A helical protein surface that mixes nonpolar, aromatic and charged side chains poses a chemical problem: a binder must cover the greasy parts closely while leaving nearby charges with water or a suitable partner. Here that surface belonged to a PadR family transcriptional regulator from an unclassified Desulfurococcales archaeon, and the binder was a nanobody. All structures were modelled, and every outcome reflects a computed interface score, not a measured affinity.

The target sequence, possibly a single domain, was: MPARNVLVRLERKLTVENLWLFIIASLLEGPTYAYDVRRRIRKYFGFSPSTITLYAVIYMLRREGLIRVASEQPKTYGVTEDGARALAEAVRYLEVSVDRIRGLMKRCSCTEGGGARPSS

The starting nanobody was: QVQLVESGGGLVQAGGSLRLSCAASRRSDSIAFNAWFRQAPGKEREFVAKITWEDGSTTYGDSVKGRFTISRDKGKNTVYLQMDSLKPEDTAVYYCAALEFRRRGGFLSFRVYWGQGTQVTVSS

Here is the predicted structure of the unmutated complex.
Amino acid sequence: MPARNVLVRLERKLTVENLWLFIIASLLEGPTYAYDVRRRIRKYFGFSPSTITLYAVIYMLRREGLIRVASEQPKTYGVTEDGARALAEAVRYLEVSVDRIRGLMKRCSCTEGGGARPSS
Amino acid sequence: QVQLVESGGGLVQAGGSLRLSCAASRRSDSIAFNAWFRQAPGKEREFVAKITWEDGSTTYGDSVKGRFTISRDKGKNTVYLQMDSLKPEDTAVYYCAALEFRRRGGFLSFRVYWGQGTQVTVSS
């Protein structure tokens, strides 16, 4: 079904393709090591990234200063102030987008075949 | 556009050793790390080892710690996996991977390249 295909793509775009959100969120409760980050993501958000993608995004976040190494043995990662701010900004962007779409849905009778537009 | 070719697989007795090689088709300053994965019949692909290009730091999967060593030769653009104390459970197709990072339009993005795999068979 076409609707399933676009919803699967949406899920992928909002989870694995924006994995940085969930890595930073999972580290808010405290630093931990990489495989435990994957466990936290599954626990809190219901999906599990591949190992290669997890390491790729961790590397990216370190280079951007959004996370840092908190200890070396074992190597653990923690969120920086910049990382926490980036997460908060991303959450705000998502909330605004949802609110705008919802607003347009309220202006329209969102049924098949259309209908009278809602009056304001 | 990085092609990866694995070699060095084969048949070996339990307790033996093999050295896998992964040659890249071109050099790239954008490679962040190289990795090895393996896939046994009927199982999902499993992480084996990773080496960070910049500082040479390594990470190993729990099942291979202490037995396998990942290394790199920057001059040959090649990554190696030294496999010692091999067990029948290590039988799998071994895949190398390279993670390339690029900055485009101010955004950092990545691409993963995979090799075709090389068979390792460990007999009792």

Numbering runs sequentially along each chain and follows no antibody scheme. Each round altered the incumbent, the best design so far, and was judged against it.

The first round made F33Y in the binder's CDR1, where Phe33 lay against the target's Ile52, Tyr55 and Ala56. Predicted binding was weaker, and the variant had no reliable pose. The added hydroxyl may have been hard to accommodate on this largely nonpolar patch.

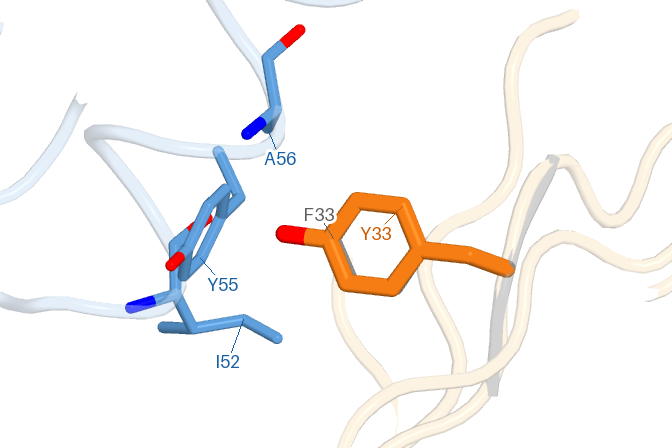
F33Y overlaid on the earlier pose near target Ile52, Tyr55 and Ala56, with the old side chain gray, the new one orange and target residues blue. Here and below, any dashes link polar atoms that lie close in one sampled model; the description keeps to bonds found in a majority of the models.

Round two paired F33L, at the same contact, with A97E in CDR3, where alanine had no consistent target partner. The pair was inferior by the score and could not be placed with confidence. Losing the aromatic ring or adding a charge could each have been responsible.

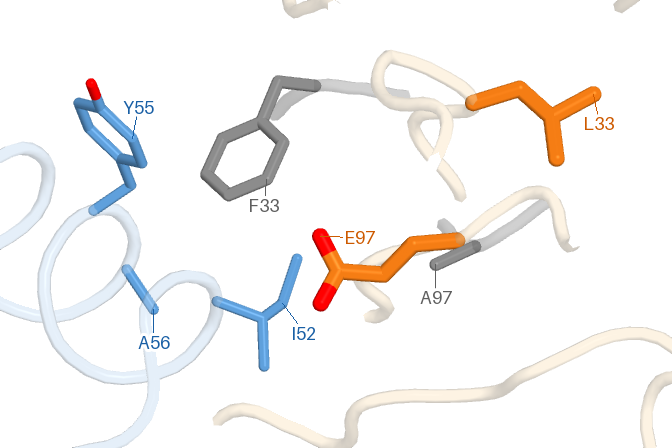
F33L and A97E overlaid on the earlier pose, with target Ile52, Tyr55 and Ala56.

Next came T52N in CDR2 and L99F in CDR3. The binder's Thr52 grazed target Tyr59, while Leu99 rested on target Ala56. The predicted effect was negative, again with an uncertain pose. A ring might have crowded the space over Ala56, although the asparagine could not be excluded as the cause.

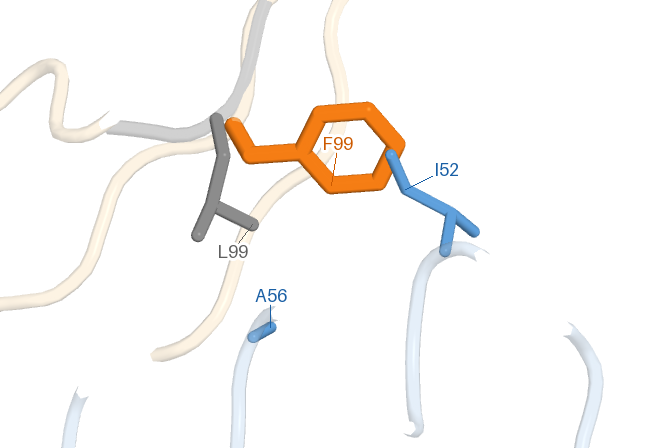
L99F overlaid on the earlier pose, with target Ile52 and Ala56.

Round four combined F33Q and L99Y, replacing two residues that shared the target's Ala56. This design was predicted to bind worse, and no dependable pose emerged. Both substitutions brought polar groups to a nonpolar contact, a plausible cost. The starting design remained the incumbent.

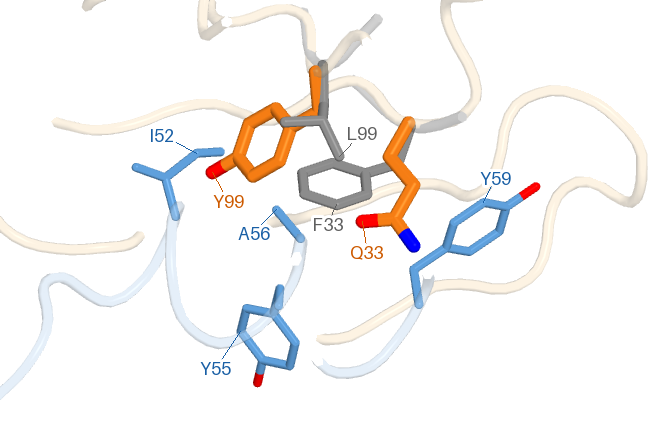
F33Q and L99Y overlaid on the earlier pose, with target Ile52, Tyr55, Ala56 and Tyr59.

In round five, N34M changed a CDR1 residue with no persistent target contact, and T52D changed the threonine that skimmed target Tyr59. Predicted binding was stronger, and both substitutions were carried forward. Met34 still had no steady partner and Asp52 only brushed Tyr59, so the contacts did not explain the gain.

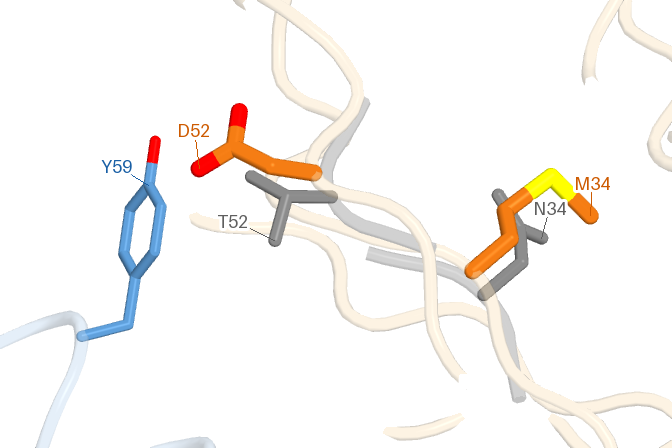
T52D and N34M, with target Tyr59.

Round six introduced L99Y and L108D in CDR3. Leu99 covered target Ala56, and in this incumbent Leu108 leaned on target Glu64. The predicted effect was strongly negative, leaving no trustworthy pose. Tyrosine may have been too bulky, and the short aspartate may have held its charge too near Glu64, but the two effects could not be separated.

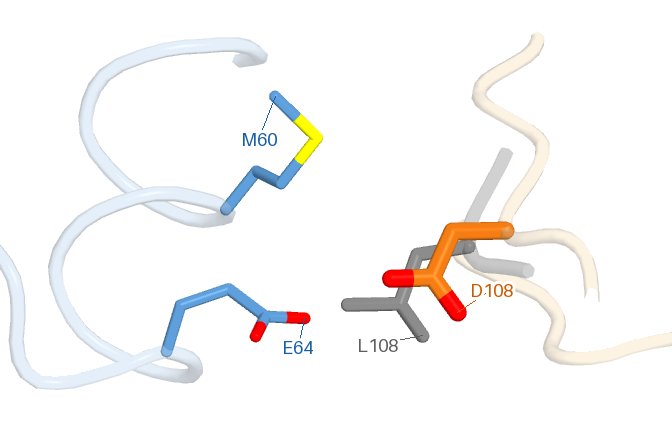
L108D overlaid on the earlier pose, with target Met60 and Glu64.

F101V was tested alone in round seven. The binder's Phe101, in CDR3, had spread across target Tyr59, Met60 and Arg63. The variant was superior by the score and became the incumbent. Val101 retained Tyr59 and Met60, while Leu108 now packed against Arg63. The smaller side chain probably let the loop settle more comfortably on the helix.

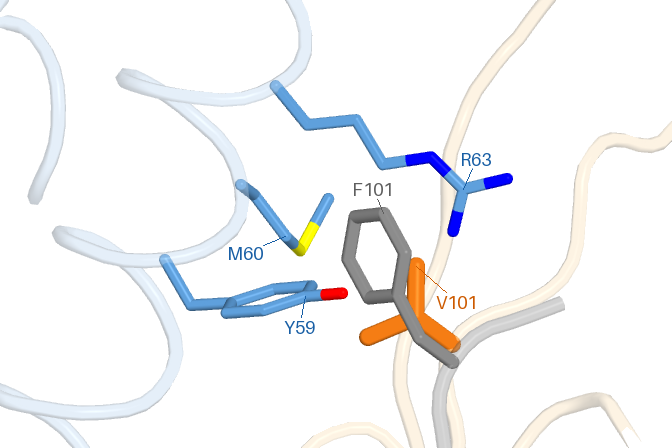
F101V, with target Tyr59, Met60 and Arg63.

Round eight joined A32G in CDR1 to S109K in CDR3. Ala32 sat against target Tyr59, and Ser109 lightly touched target Met60. The pair was predicted to bind better and was kept. Gly32 made only slight contact with Tyr59, and Lys109 with Met60, but the binder's Phe33 now reached Tyr59 and its Asp52 formed a salt bridge with target Arg62. Removing a methyl group may have permitted a closer fit, though neither substitution was tested alone.

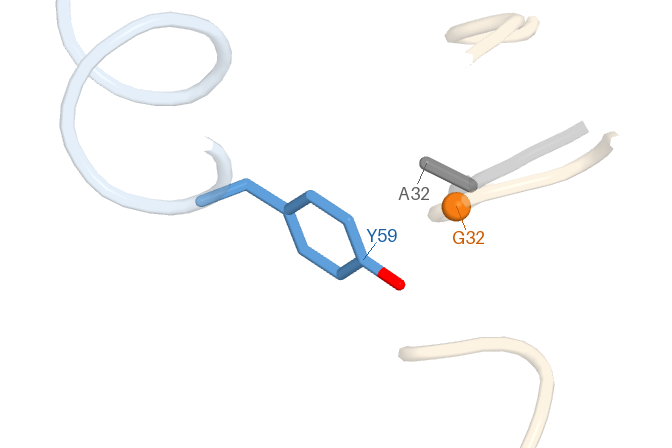
A32G, with target Tyr59.

Round nine made E54D, shortening a CDR2 side chain that had no regular contact with the target. The score was essentially unchanged, so the incumbent stayed. Asp54 grazed target Tyr59, and Asp52 gained a salt bridge with target Lys75. An extra ion pair may add little when it must compete with water.

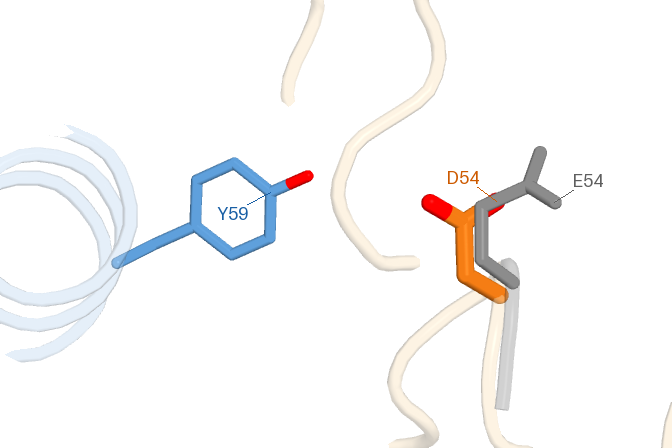
E54D, with target Tyr59.

Round ten brought T59N in CDR2 together with L108P. The binder's Thr59 just reached target Tyr55, while Leu108 lay across target Met60, Arg63 and Glu64. Predicted binding weakened. Asn59 packed against Tyr55 and the binder's Asp55 paired with target Arg62, but Pro108 kept only Met60. Proline's short reach and constrained backbone may have outweighed those additions.

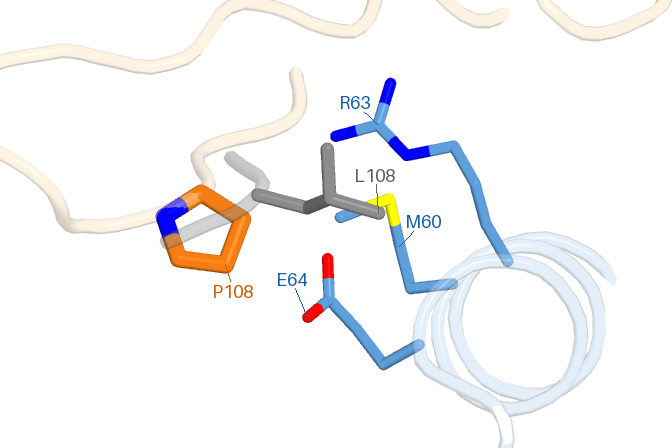
L108P, with target Met60, Arg63 and Glu64.

Round eleven made two conservative CDR3 substitutions, F110Y and V112I. Phe110 covered target Ala56, Val57 and Met60, and Val112 met target Ile52. The predicted effect was neutral, and the pair was not adopted. Both new side chains kept the same partners, suggesting room for a little extra bulk but no reward for it.

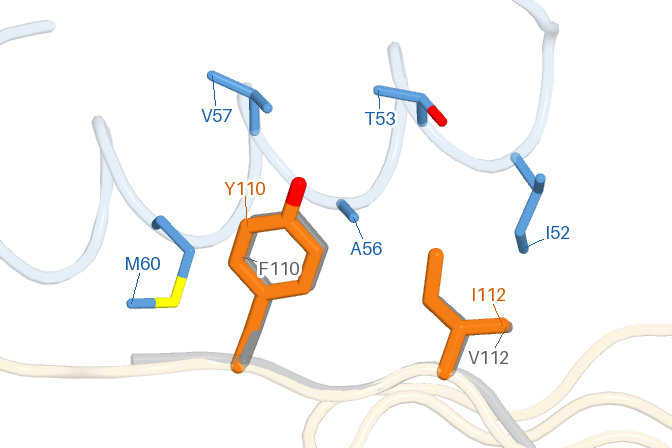
F110Y and V112I, with target Ile52, Thr53, Ala56, Val57 and Met60.

Round twelve combined E54D, L108E and F110Y. Glu54 lacked a steady partner, Leu108 contacted target Met60, Arg63 and Glu64, and Phe110 lay on target Ala56, Val57 and Met60. This design was superior by the score, and all three substitutions were carried forward. Glu108 both packed against Arg63 and formed a salt bridge with it, and Val101 also reached that arginine. Asp54 made no lasting contact, while Tyr110 preserved the ring's packing.

Because E54D and F110Y had appeared in neutral variants, L108E was the likeliest contributor, although it was not isolated. Glutamate's extra methylene may have offered a reach that the aspartate in round six lacked, but the surrounding sequence differed too.

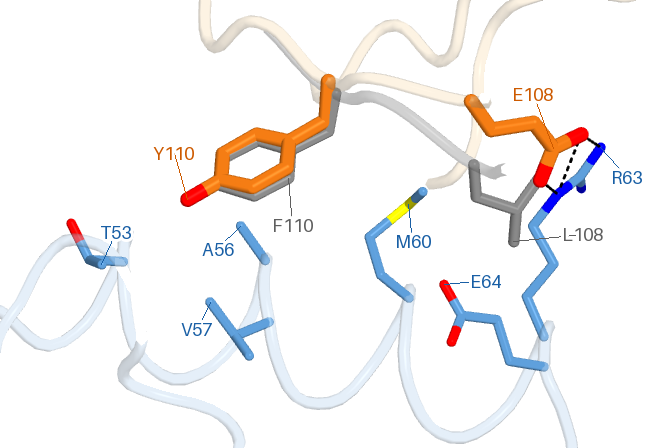
F110Y and L108E, with target Ala56, Val57, Met60, Arg63 and Glu64 among the residues drawn.

Round thirteen tried G32W, F33M and E108V. Gly32 skirted target Tyr59, Phe33 contacted target Ile52, Tyr55, Ala56 and Tyr59, and Glu108 paired with target Arg63. The variant was predicted to bind far worse and had no convincing pose. Crowding by tryptophan, loss of the phenyl ring and removal of the salt bridge were all possible causes.

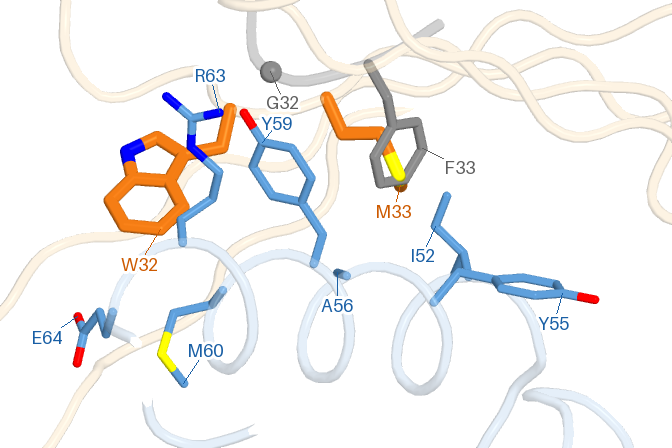
F33M and G32W overlaid on the earlier pose, with target residues including Ile52, Tyr55, Ala56 and Tyr59.

In round fourteen, W53F replaced a CDR2 tryptophan that made no sustained target contact. Predicted binding stayed about the same, and the incumbent was retained. Phe53 likewise found no partner, although neighbouring Asp54 packed against target Tyr59 and hydrogen-bonded to it. Position 53 appeared to be peripheral.

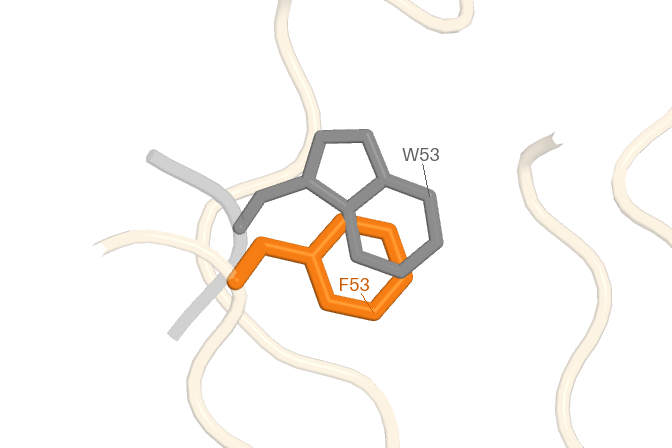
W53F, with no target residue close enough to be drawn.

Round fifteen made E108K, reversing the charge of the binder residue paired with target Arg63. The predicted effect was negative. Lys108 bridged to target Glu64 instead, and Tyr110 gained a hydrogen bond to Glu64 and contact with Tyr59. However, Val101 lost Met60 and Arg63, and Tyr110 lost Ala56. Switching charge partners apparently drew the loop away from its nonpolar contacts.

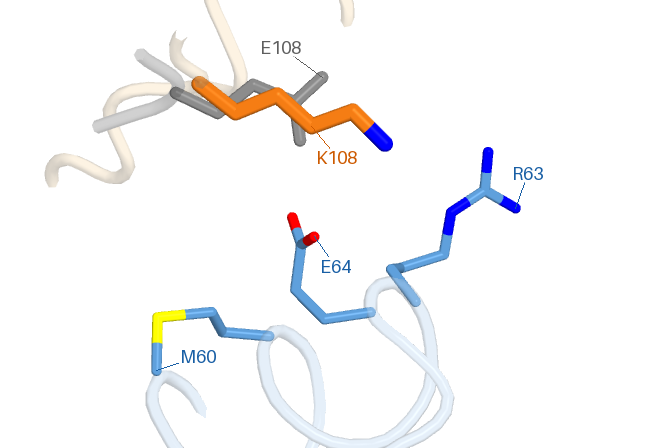
E108K, with target Met60, Arg63 and Glu64.

The best design overall came from round twelve and carried A32G, N34M, T52D, E54D, F101V, L108E, S109K and F110Y. It was predicted to bind far better than the starting nanobody, with a confidently modelled interface.

Its sequence was: QVQLVESGGGLVQAGGSLRLSCAASRRSDSIGFMAWFRQAPGKEREFVAKIDWDDGSTTYGDSVKGRFTISRDKGKNTVYLQMDSLKPEDTAVYYCAALEVRRRGGFEKYRVYWGQGTQVTVSS

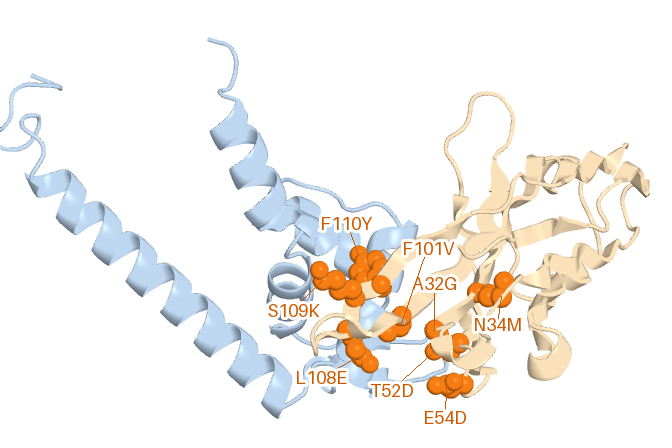
The whole final complex, with the target pale blue, the binder pale orange and side chains that differ from the start shown as orange spheres.

The predictions favored close, mostly nonpolar coverage of the target's helix from Thr51 to Met60. The binder's Phe33 was central, and every variant that replaced it scored worse, though only tyrosine was tested alone. Leu99 on target Ala56 and Tyr59, a compact Val101 on Tyr59, Met60 and Arg63, and either phenylalanine or tyrosine at position 110 extended that coverage. Framework Phe37, Phe47 and Trp114, with Lys50 and Val112, covered target Thr51, Ile52 and Tyr55, although only Val112 among them was varied.

Around this core, the predictions favored acidic binder residues facing the target's arginines, with Asp52 at Arg62 and Glu108 at Arg63, alongside a hydrogen bond from binder Ser57 to target Lys75. They argued against lysine at position 108 and, less certainly because other substitutions came along, against proline there, aromatic rings at 99 and bulk at 32. Added polar contacts did not reliably help, especially when nonpolar packing was lost in exchange.